Side-chain changes in a minibinder for HPPK

Target, 2-amino-4-hydroxy-6-hydroxymethyldihydropteridine pyrophosphokinase (HPPK): MRIGYLGLGSNVGDRAANLRSAIRLIDRHGVSVEAVSGGYETEPVGEIADQPDFLNAVARIRTALEPVGLLDVCKAVEAEQGRLFGGPRHGPRTLDVDLLLLGDLELSTERLTLPHREVTTRRFVLVPLLELDPALRLPDGTRLRECLDRLGGGQRVEPAGPVV

Starting binder, 76 residues: MSAQEELLEFFLERVQDNPNAAQILRNMRRRLRRDAGRMSREEIIEEMRHIFIFFIVVSPDQEDEAEERYERFLAQ

Folding the sequences together gives this model.
């Protein structure tokens, strides 16, 4: 059994309900959710400037699944939220579920990078992650608190209340 | 055999060469078997939807046949 962290994000519809549904679905796939951070209102990152703000949170999980199996669960939970029965098979995604950390594992494959590439560079990941585990380190010893401190305040992340 | 058990057997046969997917589907089947006696029909359908979605994620080349089988399950 390993402790891991999943990043959850939604910017369409009832965002908090989407995150609560994600947490329930993760559990129904046999991944134990031990704790969930508060929600955070965050600005979209990347090239698409007209997207609505995200509601982000982090879930601490416990699982015996191998990294690829856990990734498949993450993808299935995303698909559940974006798929309509009888509708388009690749409909719009209303939920992101990202595998951030899994124990002390370090992996770099075509399907999966652990620790997640953005875990040290995004406030919307670091803030809720450090809420759950303030002393968290990467497998290489990097202290995530120090990563957050180095970023400063350039990325908007505002508390938005509890998710669960 | 119940309608949900028939559909689960179809899914499990189709993932035999994917040990991670097979283990996840067996765990979901075990959970459904444990709980089914106290679930409504609607709750069983919702659970089978979760299982169906997982299957098409791990076996997208079989999505058309899986949908056909899932629709058959819903009609029962």
């Amino acid at each position: 059994m390993r402790i891991g962290y999943l990043g959850l994000g939604s910017n369409v519809g009832d965002r908090a309900a989407n995150l609560r549904s994600a947490i329930r679905l993760i559990d129904r796939h046999g991944v134990s959710v031990e704790a969930v951070s508060g929600g955070y209102e965050t600005e979209p990152v990347g090239e698409i400037a007209d997207q609505p703000d995200f509601l982000n949170a982090v879930a601490r999980i416990r699982t015996a699944l191998e990294p690829v199996g856990l990734l498949d669960v993450c993808k299935a939970v995303e698909a559940e939220q974006g798929r309509l029965f009888g509708g388009p098979r690749h409909g719009p995604r209303t939920l992101d579920v990202d595998l951030l950390l899994l124990g002390d594992l370090e992996l770099s494959t075509e399907r999966l990078t652990l620790p997640h590439r953005e875990v040290t560079t995004r406030r919307f990941v670091l803030v809720p992650l450090l809420e759950l585990d303030p002393a968290l380190r990467l497998p290489d010893g990097t202290r995530l608190r120090e990563c957050l401190d180095r970023l400063g305040g350039g990325q908007r992340v505002e508390p938005a209340g509890p998710v669960v | 055999m119940s309608a949900q058990e028939e559909l689960l057997e179809f899914f499990l046969e189709r993932v035999q060469d994917n040990p991670n997917a097979a283990q996840i589907l067996r765990n979901m089947r075990r959970r459904l078997r444990r709980d089914a006696g106290r679930m409504s029909r609607e709750e069983i359908i919702e659970e089978m939807r979760h299982i169906f979605i997982f299957f098409i994620v791990v076996s997208p080349d079989q999505e058309d046949e899986a949908e056909e089988r899932y629709e058959r399950f819903l009609a029962q």

The target site combines a helical surface around Leu25, His29, Gly69, Val73, Ala76 and Ala79 with charged residues, including Asp27, Arg28, Glu80, Arg83 and the loop residue Arg89. The binder meets it with helices 2, 3 and 4. All structures and changes in binding described here are computed, and none is measured. Each step modifies the working design, the best so far, and is compared with it.

Step 1. Q: What does Arg31Gly/Ile53Ser do? A: It is predicted to weaken binding greatly. Binder Arg31 loses the side chain that pairs with target Asp27, and binder Ile53 the one that rests against target Ala79, Glu80 and Arg83. Either loss may matter, but the variant cannot be placed reliably on the target.

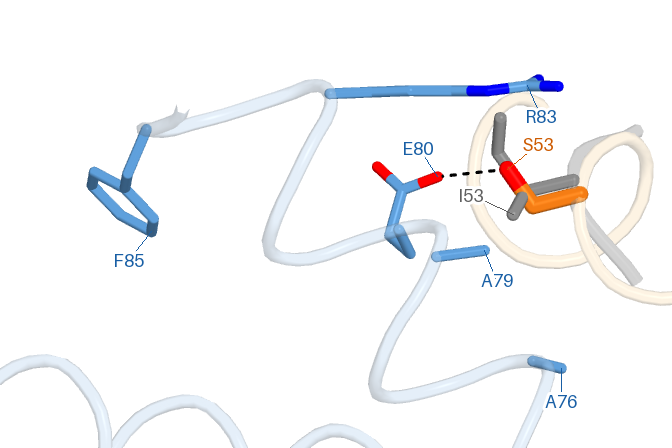
Ile53Ser near target Ala79, Glu80 and Arg83, with the old side chain gray, the new one orange and target residues blue. Here and below, any dashes link polar atoms that lie close in one sampled model; the discussion ignores those that don't recur across predictions.

Step 2. Q: How does Asn20Gln/Ile56Leu fare? A: Weaker binding is predicted. The longer binder Gln20 adds a hydrogen bond to the backbone of target Glu66, while position 56 stays peripheral. Binder Ile24 loses target Gly69 and binder Glu63 loses target Arg83, which may outweigh that gain.

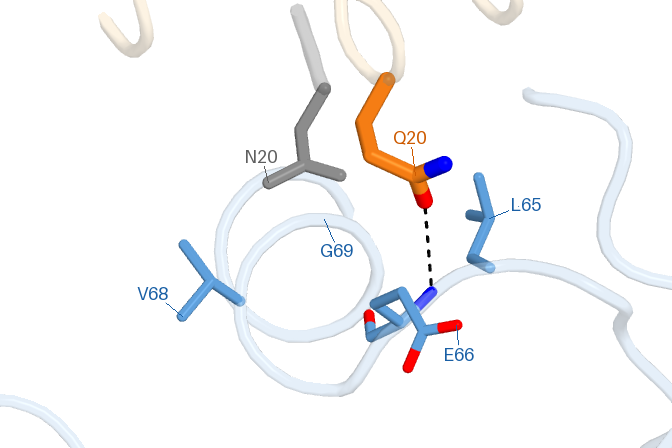
Asn20Gln beside target Leu65, Glu66 and Gly69.

Step 3. Q: What follows from Asp17Gly/Asn20Ser/Ile53Val? A: The trio is predicted to strengthen binding and is carried forward. The smaller binder Val53 keeps target Ala79 and Glu80, while binder Arg31 and His50 gain packing against target Arg28. Binder Ser20 only grazes the target, and Gly17, in a loop, has no lasting contact. Smaller side chains may let the helices settle better, though no single change can be credited.

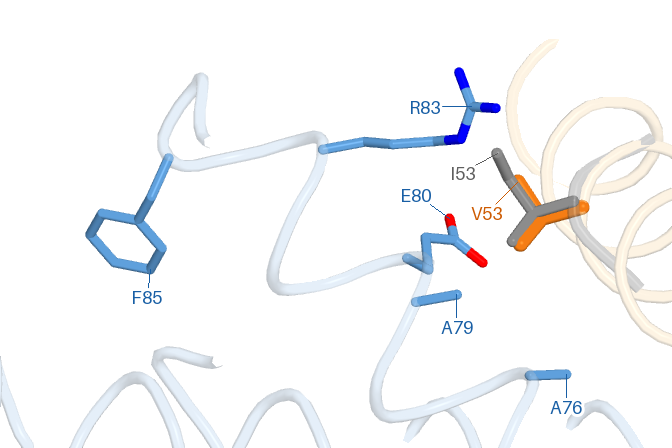
Ile53Val facing target Ala79, Glu80 and Arg83.

Step 4. Q: What about Met28Ser/Arg31Trp/Phe54Arg? A: Predicted binding falls sharply, and no dependable complex emerges. In the working design, binder Met28 touches target His29, binder Arg31 hydrogen-bonds to the backbone of target Arg28, and binder Phe54 covers target His29, Asp72, Val73 and Ala76. Burying a charge in place of that ring is plausibly costly.

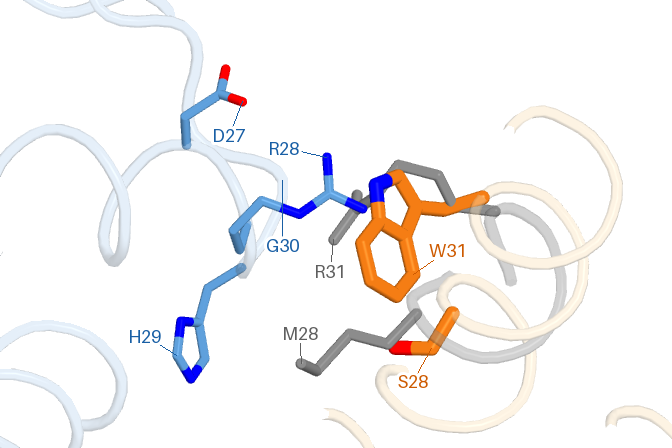
Arg31Trp and Met28Ser, laid onto the earlier pose, near target Asp27, Arg28 and His29.

Step 5. Q: How does Glu47Arg/His50Asn compare? A: It is predicted to weaken binding. Binder position 47 trades a salt bridge with target Arg28 for a like charge beside it. Binder Asn50 hydrogen-bonds to target Arg28 and Glu80 but lacks histidine's packing against them and Leu25, so both changes may contribute.

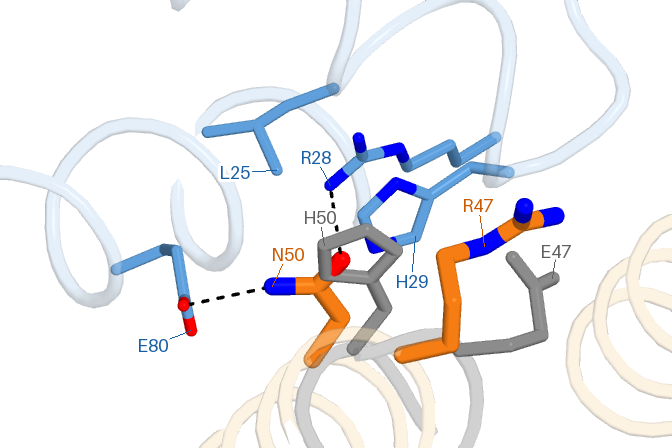
His50Asn and Glu47Arg with target Leu25, Arg28 and Glu80.

Step 6. Q: What comes of Arg31Thr/Glu46Tyr/His50Asn? A: Much weaker binding is expected. Binder Thr31 lacks arginine's backbone hydrogen bond, and position 46 exchanges a salt bridge to target Arg24 for contact with target Leu84. Binder Asn50 retains only target Glu80. New packing apparently cannot repay these losses.

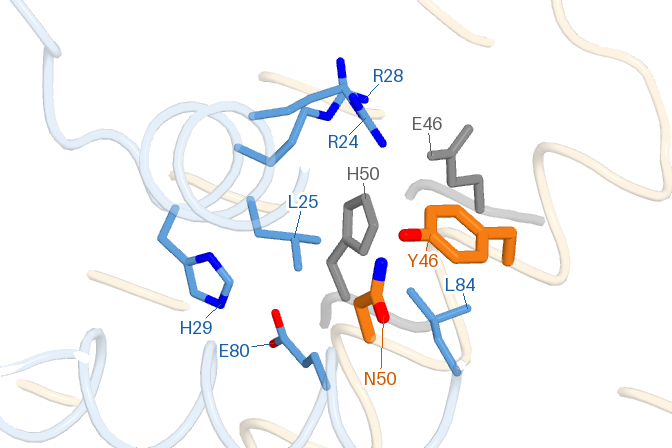
His50Asn and Glu46Tyr among target Arg24, Leu25, Glu80 and Leu84.

Step 7. Q: What is the effect of Arg31Ser/Phe54Tyr? A: The pair is predicted to weaken binding substantially. Binder Ser31 no longer holds the target, and Tyr54 keeps target His29 and Ala76 but loses Asp72 and Val73. The added hydroxyl may fit this patch poorly.

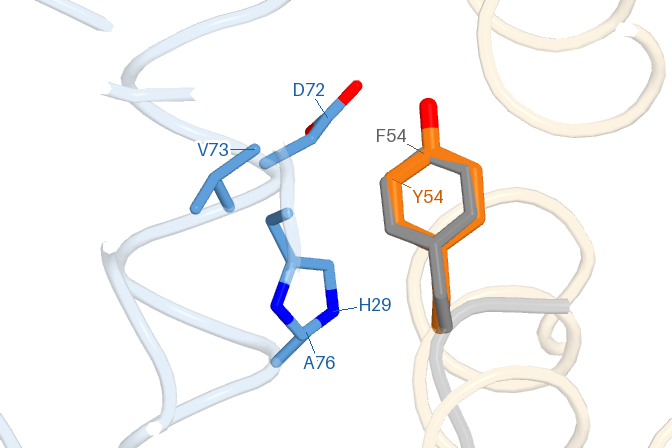
Phe54Tyr against target His29, Asp72, Val73 and Ala76.

Step 8. Q: And Arg49Phe/Phe54Leu? A: Modelled binding is far weaker. Binder Phe49 lies against target Glu80, Arg83 and Leu84 but cannot form arginine's salt bridge to Glu80. The smaller binder Leu54 loses target His29 and Val73, suggesting that hydrophobicity alone cannot replace the ring.

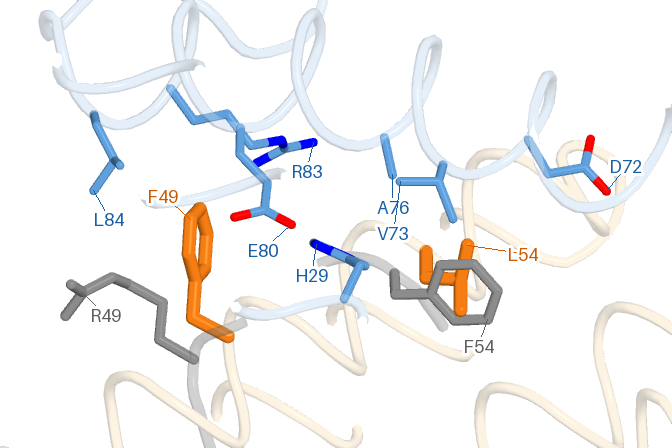
Phe54Leu and Arg49Phe with target His29, Val73, Glu80 and Leu84.

Step 9. Q: Where does Arg31Lys/Val53Met lead? A: It is predicted to weaken binding markedly. Binder Lys31 preserves the charge but loses the backbone hydrogen bond, only brushing target Asp27 and Arg28. Binder Met53 extends to target Arg83. The missing guanidinium group, the extra bulk or both could be responsible.

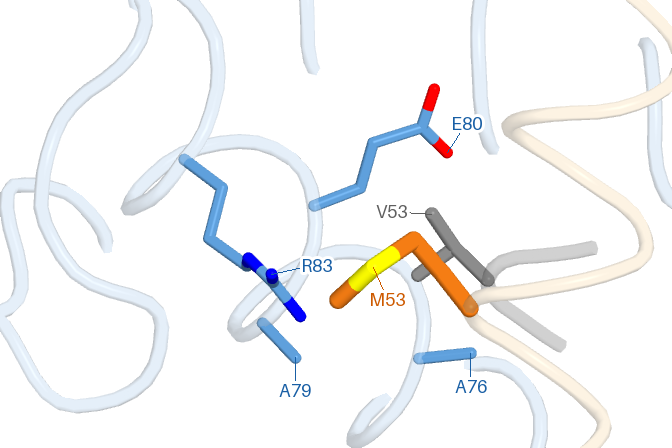
Val53Met near target Ala79, Glu80 and Arg83.

Step 10. Q: What does Val53Glu/Glu67Ala do? A: A large loss in binding is predicted. Binder Glu53 pairs with target Arg83 but leaves Ala79, while binder Glu63 loses its own bridge to that arginine. Binder Ala67 also gives up the bridge to target Arg89, so the new ion pair seems a poor trade.

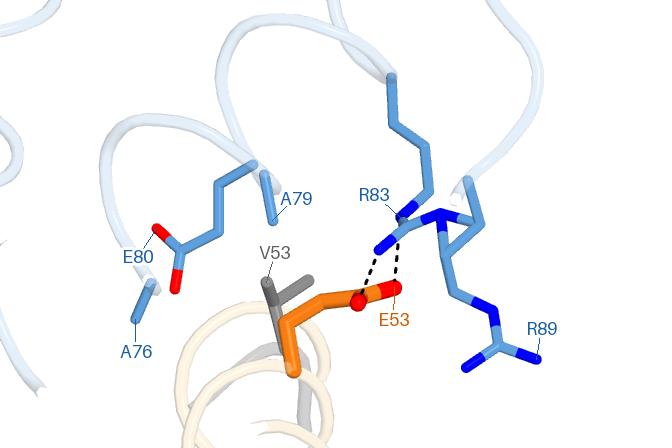
Val53Glu with target Ala79, Glu80, Arg83 and Arg89.

Step 11. Q: How does Arg31Lys/Val53Thr/Glu67Ile fare? A: Computed binding weakens greatly. Binder Thr53 keeps valine's contacts, though with a polar hydroxyl. Binder Lys31 again lacks the backbone hydrogen bond, and Ile67 cannot pair with target Arg89. These polar losses may explain the drop.

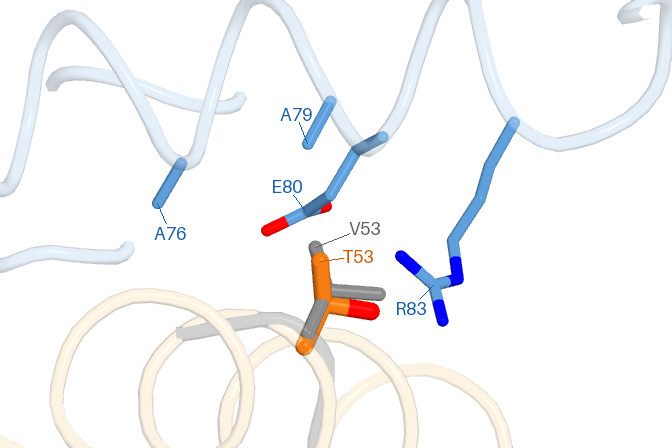
Val53Thr beside target Ala79 and Glu80.

Step 12. Q: What happens with Ser20Tyr/His50Arg/Val58Lys? A: The set is predicted to weaken binding severely. It enlarges three binder side chains: Ser20 near target Gly69, His50 against target Leu25, Arg28 and Glu80, and Val58 against target Asp72. Crowding is possible, but the modelled arrangement is too uncertain to tell.

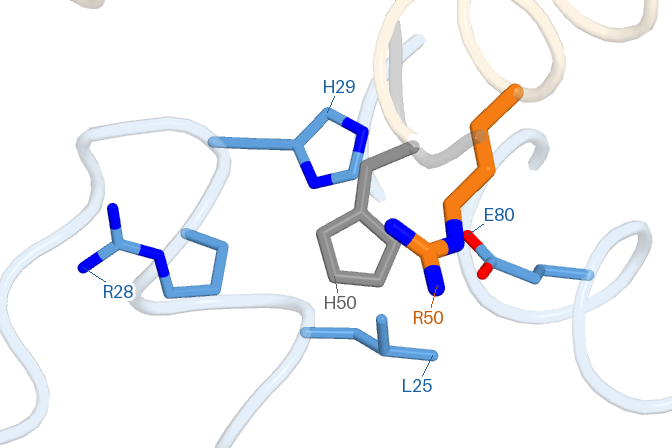
His50Arg, superimposed on the earlier pose, near target Leu25, Arg28 and Glu80.

Step 13. Q: What about His50Asn/Glu63Trp? A: Predicted binding is much weaker. Binder Asn50 loses target Leu25 and Arg28, while binder Trp63 leans on target Arg89 and His90 without glutamate's salt bridges. The binder shifts, and its Arg49 parts from target Glu80, suggesting that the replaced residues help position it.

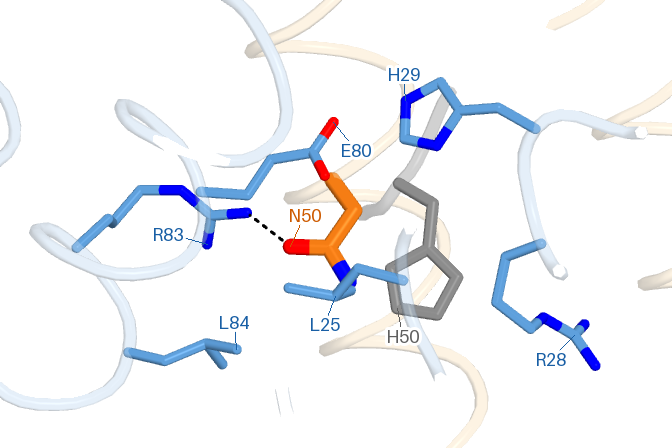
His50Asn among target Leu25, Arg28 and Glu80.

Step 14. Q: How does Glu63Arg/Phe73Val compare? A: It is predicted to weaken binding. Reversing the charge at binder position 63 removes bridges to target Arg83 and Arg89, and binder Glu67 loses its bridge too. Binder position 73 makes no stable target contact either way, though it could affect the fold.

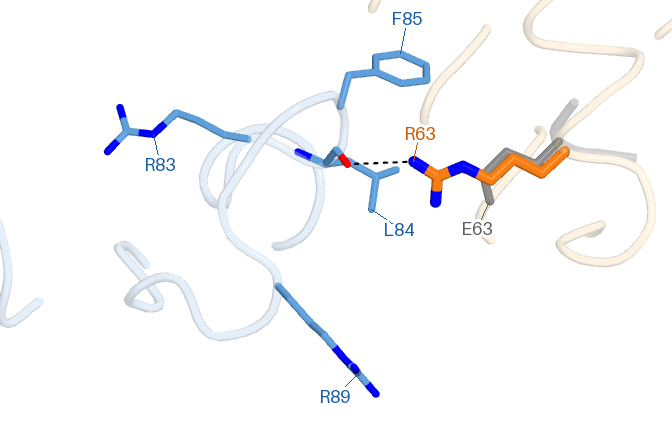
Glu63Arg near target Arg83, Leu84, Phe85 and Arg89.

Step 15. Q: What follows from Arg49Asn/Ile56Thr? A: Binding is expected to weaken. Binder Asn49 offers target Glu80 a neutral hydrogen bond in place of a salt bridge. Binder position 56 only skims target Arg83 before and after, making the lost charge the likelier cause.

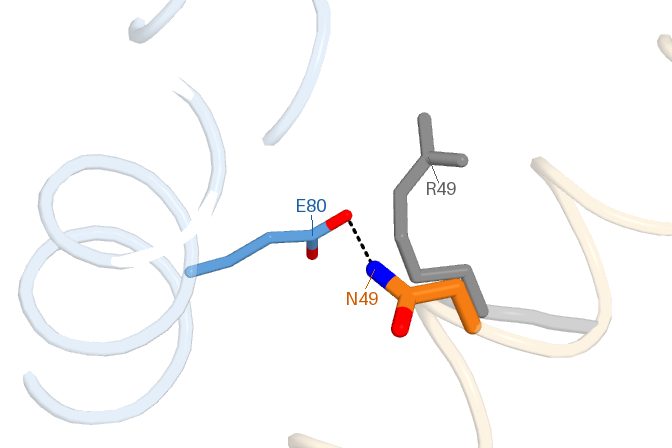
Arg49Asn beside target Glu80.

Step 16. Q: What does His50Gln/Phe54Ile/Glu67Asp do? A: It is predicted to weaken binding greatly. The binder loses the rings that cover target Leu25, His29 and Val73, and its acid facing target Arg89 shortens. Lost packing is a plausible cause, but there is no trustworthy structure to inspect.

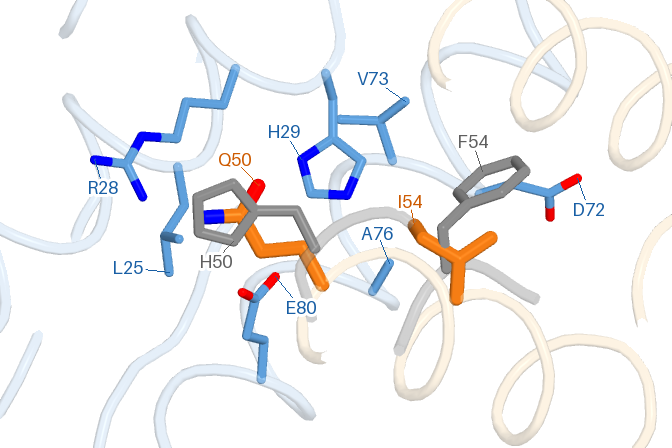
His50Gln and Phe54Ile with target Leu25, His29, Val73 and Glu80.

Step 17. Q: And Glu46Phe/Glu67Asp? A: Predicted binding is essentially unchanged, and the pair is not kept. Binder Asp67 still pairs with target Arg89, while binder Phe46 gives up the bridge to target Arg24. That bridge may be dispensable, or offset by new packing from binder Arg49 and Val53.

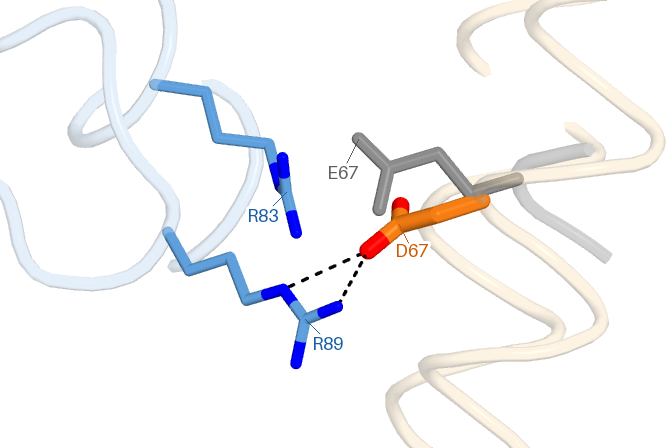
Glu67Asp near target Arg83 and Arg89.

Step 18. Q: What comes of Ala3Leu/Ile24Val? A: The pair is predicted to strengthen binding and joins the working design. Binder Val24 keeps target Leu65 and exchanges Gly69 for Val73, perhaps a better hydrophobic match. Binder Leu3, in helix 1, has no lasting target contact, but an indirect contribution cannot be excluded.

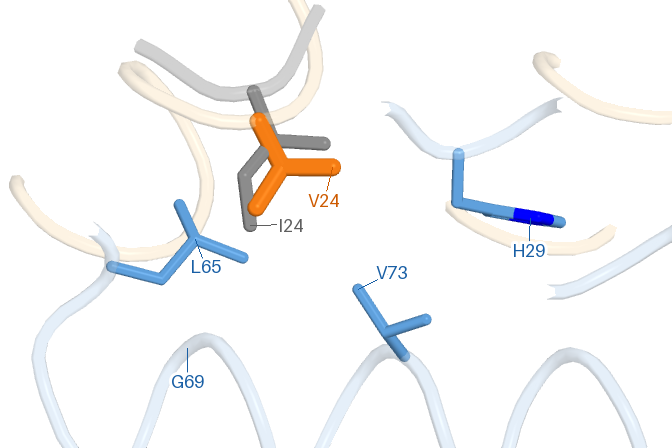
Ile24Val with target Leu65, Gly69 and Val73.

Step 19. Q: How does Met28Tyr/Glu63Tyr fare? A: Weaker binding is predicted. Binder Tyr28 keeps target His29 and adds a hydrogen bond to the backbone of target Arg28. However, binder Tyr63 abandons target Arg83 and Arg89, and binder Arg31 loses a bridge to target Asp27, probably outweighing the gain.

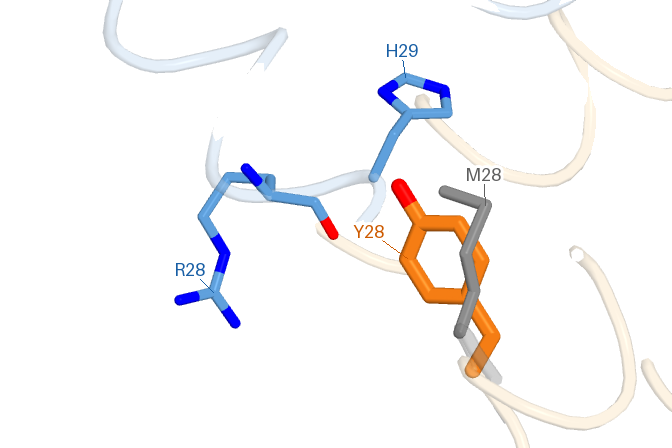
Met28Tyr beside target Arg28 and His29.

The best design comes from step 18 and carries Ala3Leu/Asp17Gly/Asn20Ser/Ile24Val/Ile53Val. It is predicted to bind far more strongly than the starting binder, with a confidently modelled interface.

Final binder: MSLQEELLEFFLERVQGNPSAAQVLRNMRRRLRRDAGRMSREEIIEEMRHIFVFFIVVSPDQEDEAEERYERFLAQ

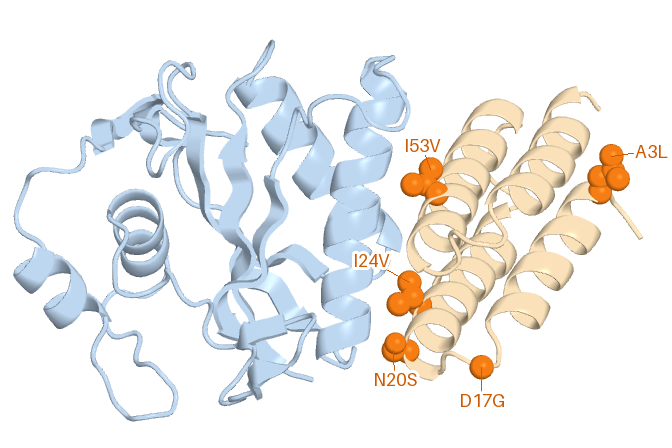
The final complex, with the target pale blue, the binder pale orange and side chains that differ from the start as orange spheres.

The predictions favor a core on binder helix 3, with Phe54 over target His29, Val73 and Ala76, and His50 combining ring packing with a hydrogen bond to target Glu80. Compact hydrophobic residues appear to suit binder positions 24 and 53, with Met28, Val57 and Val58 completing the packing. Around this core they favor complementary charges: binder Arg31 with target Asp27 and the nearby backbone, binder Glu47 with target Arg28, binder Arg49 with target Glu80, and binder Glu63 with target Arg83 and Arg89.

Because the changes come in groups, these preferences remain inferences. On the binder, the predictions argue against replacing the rings at 50 and 54, substituting even lysine for Arg31, putting long or polar residues at 53, and neutralizing or reversing those paired charges.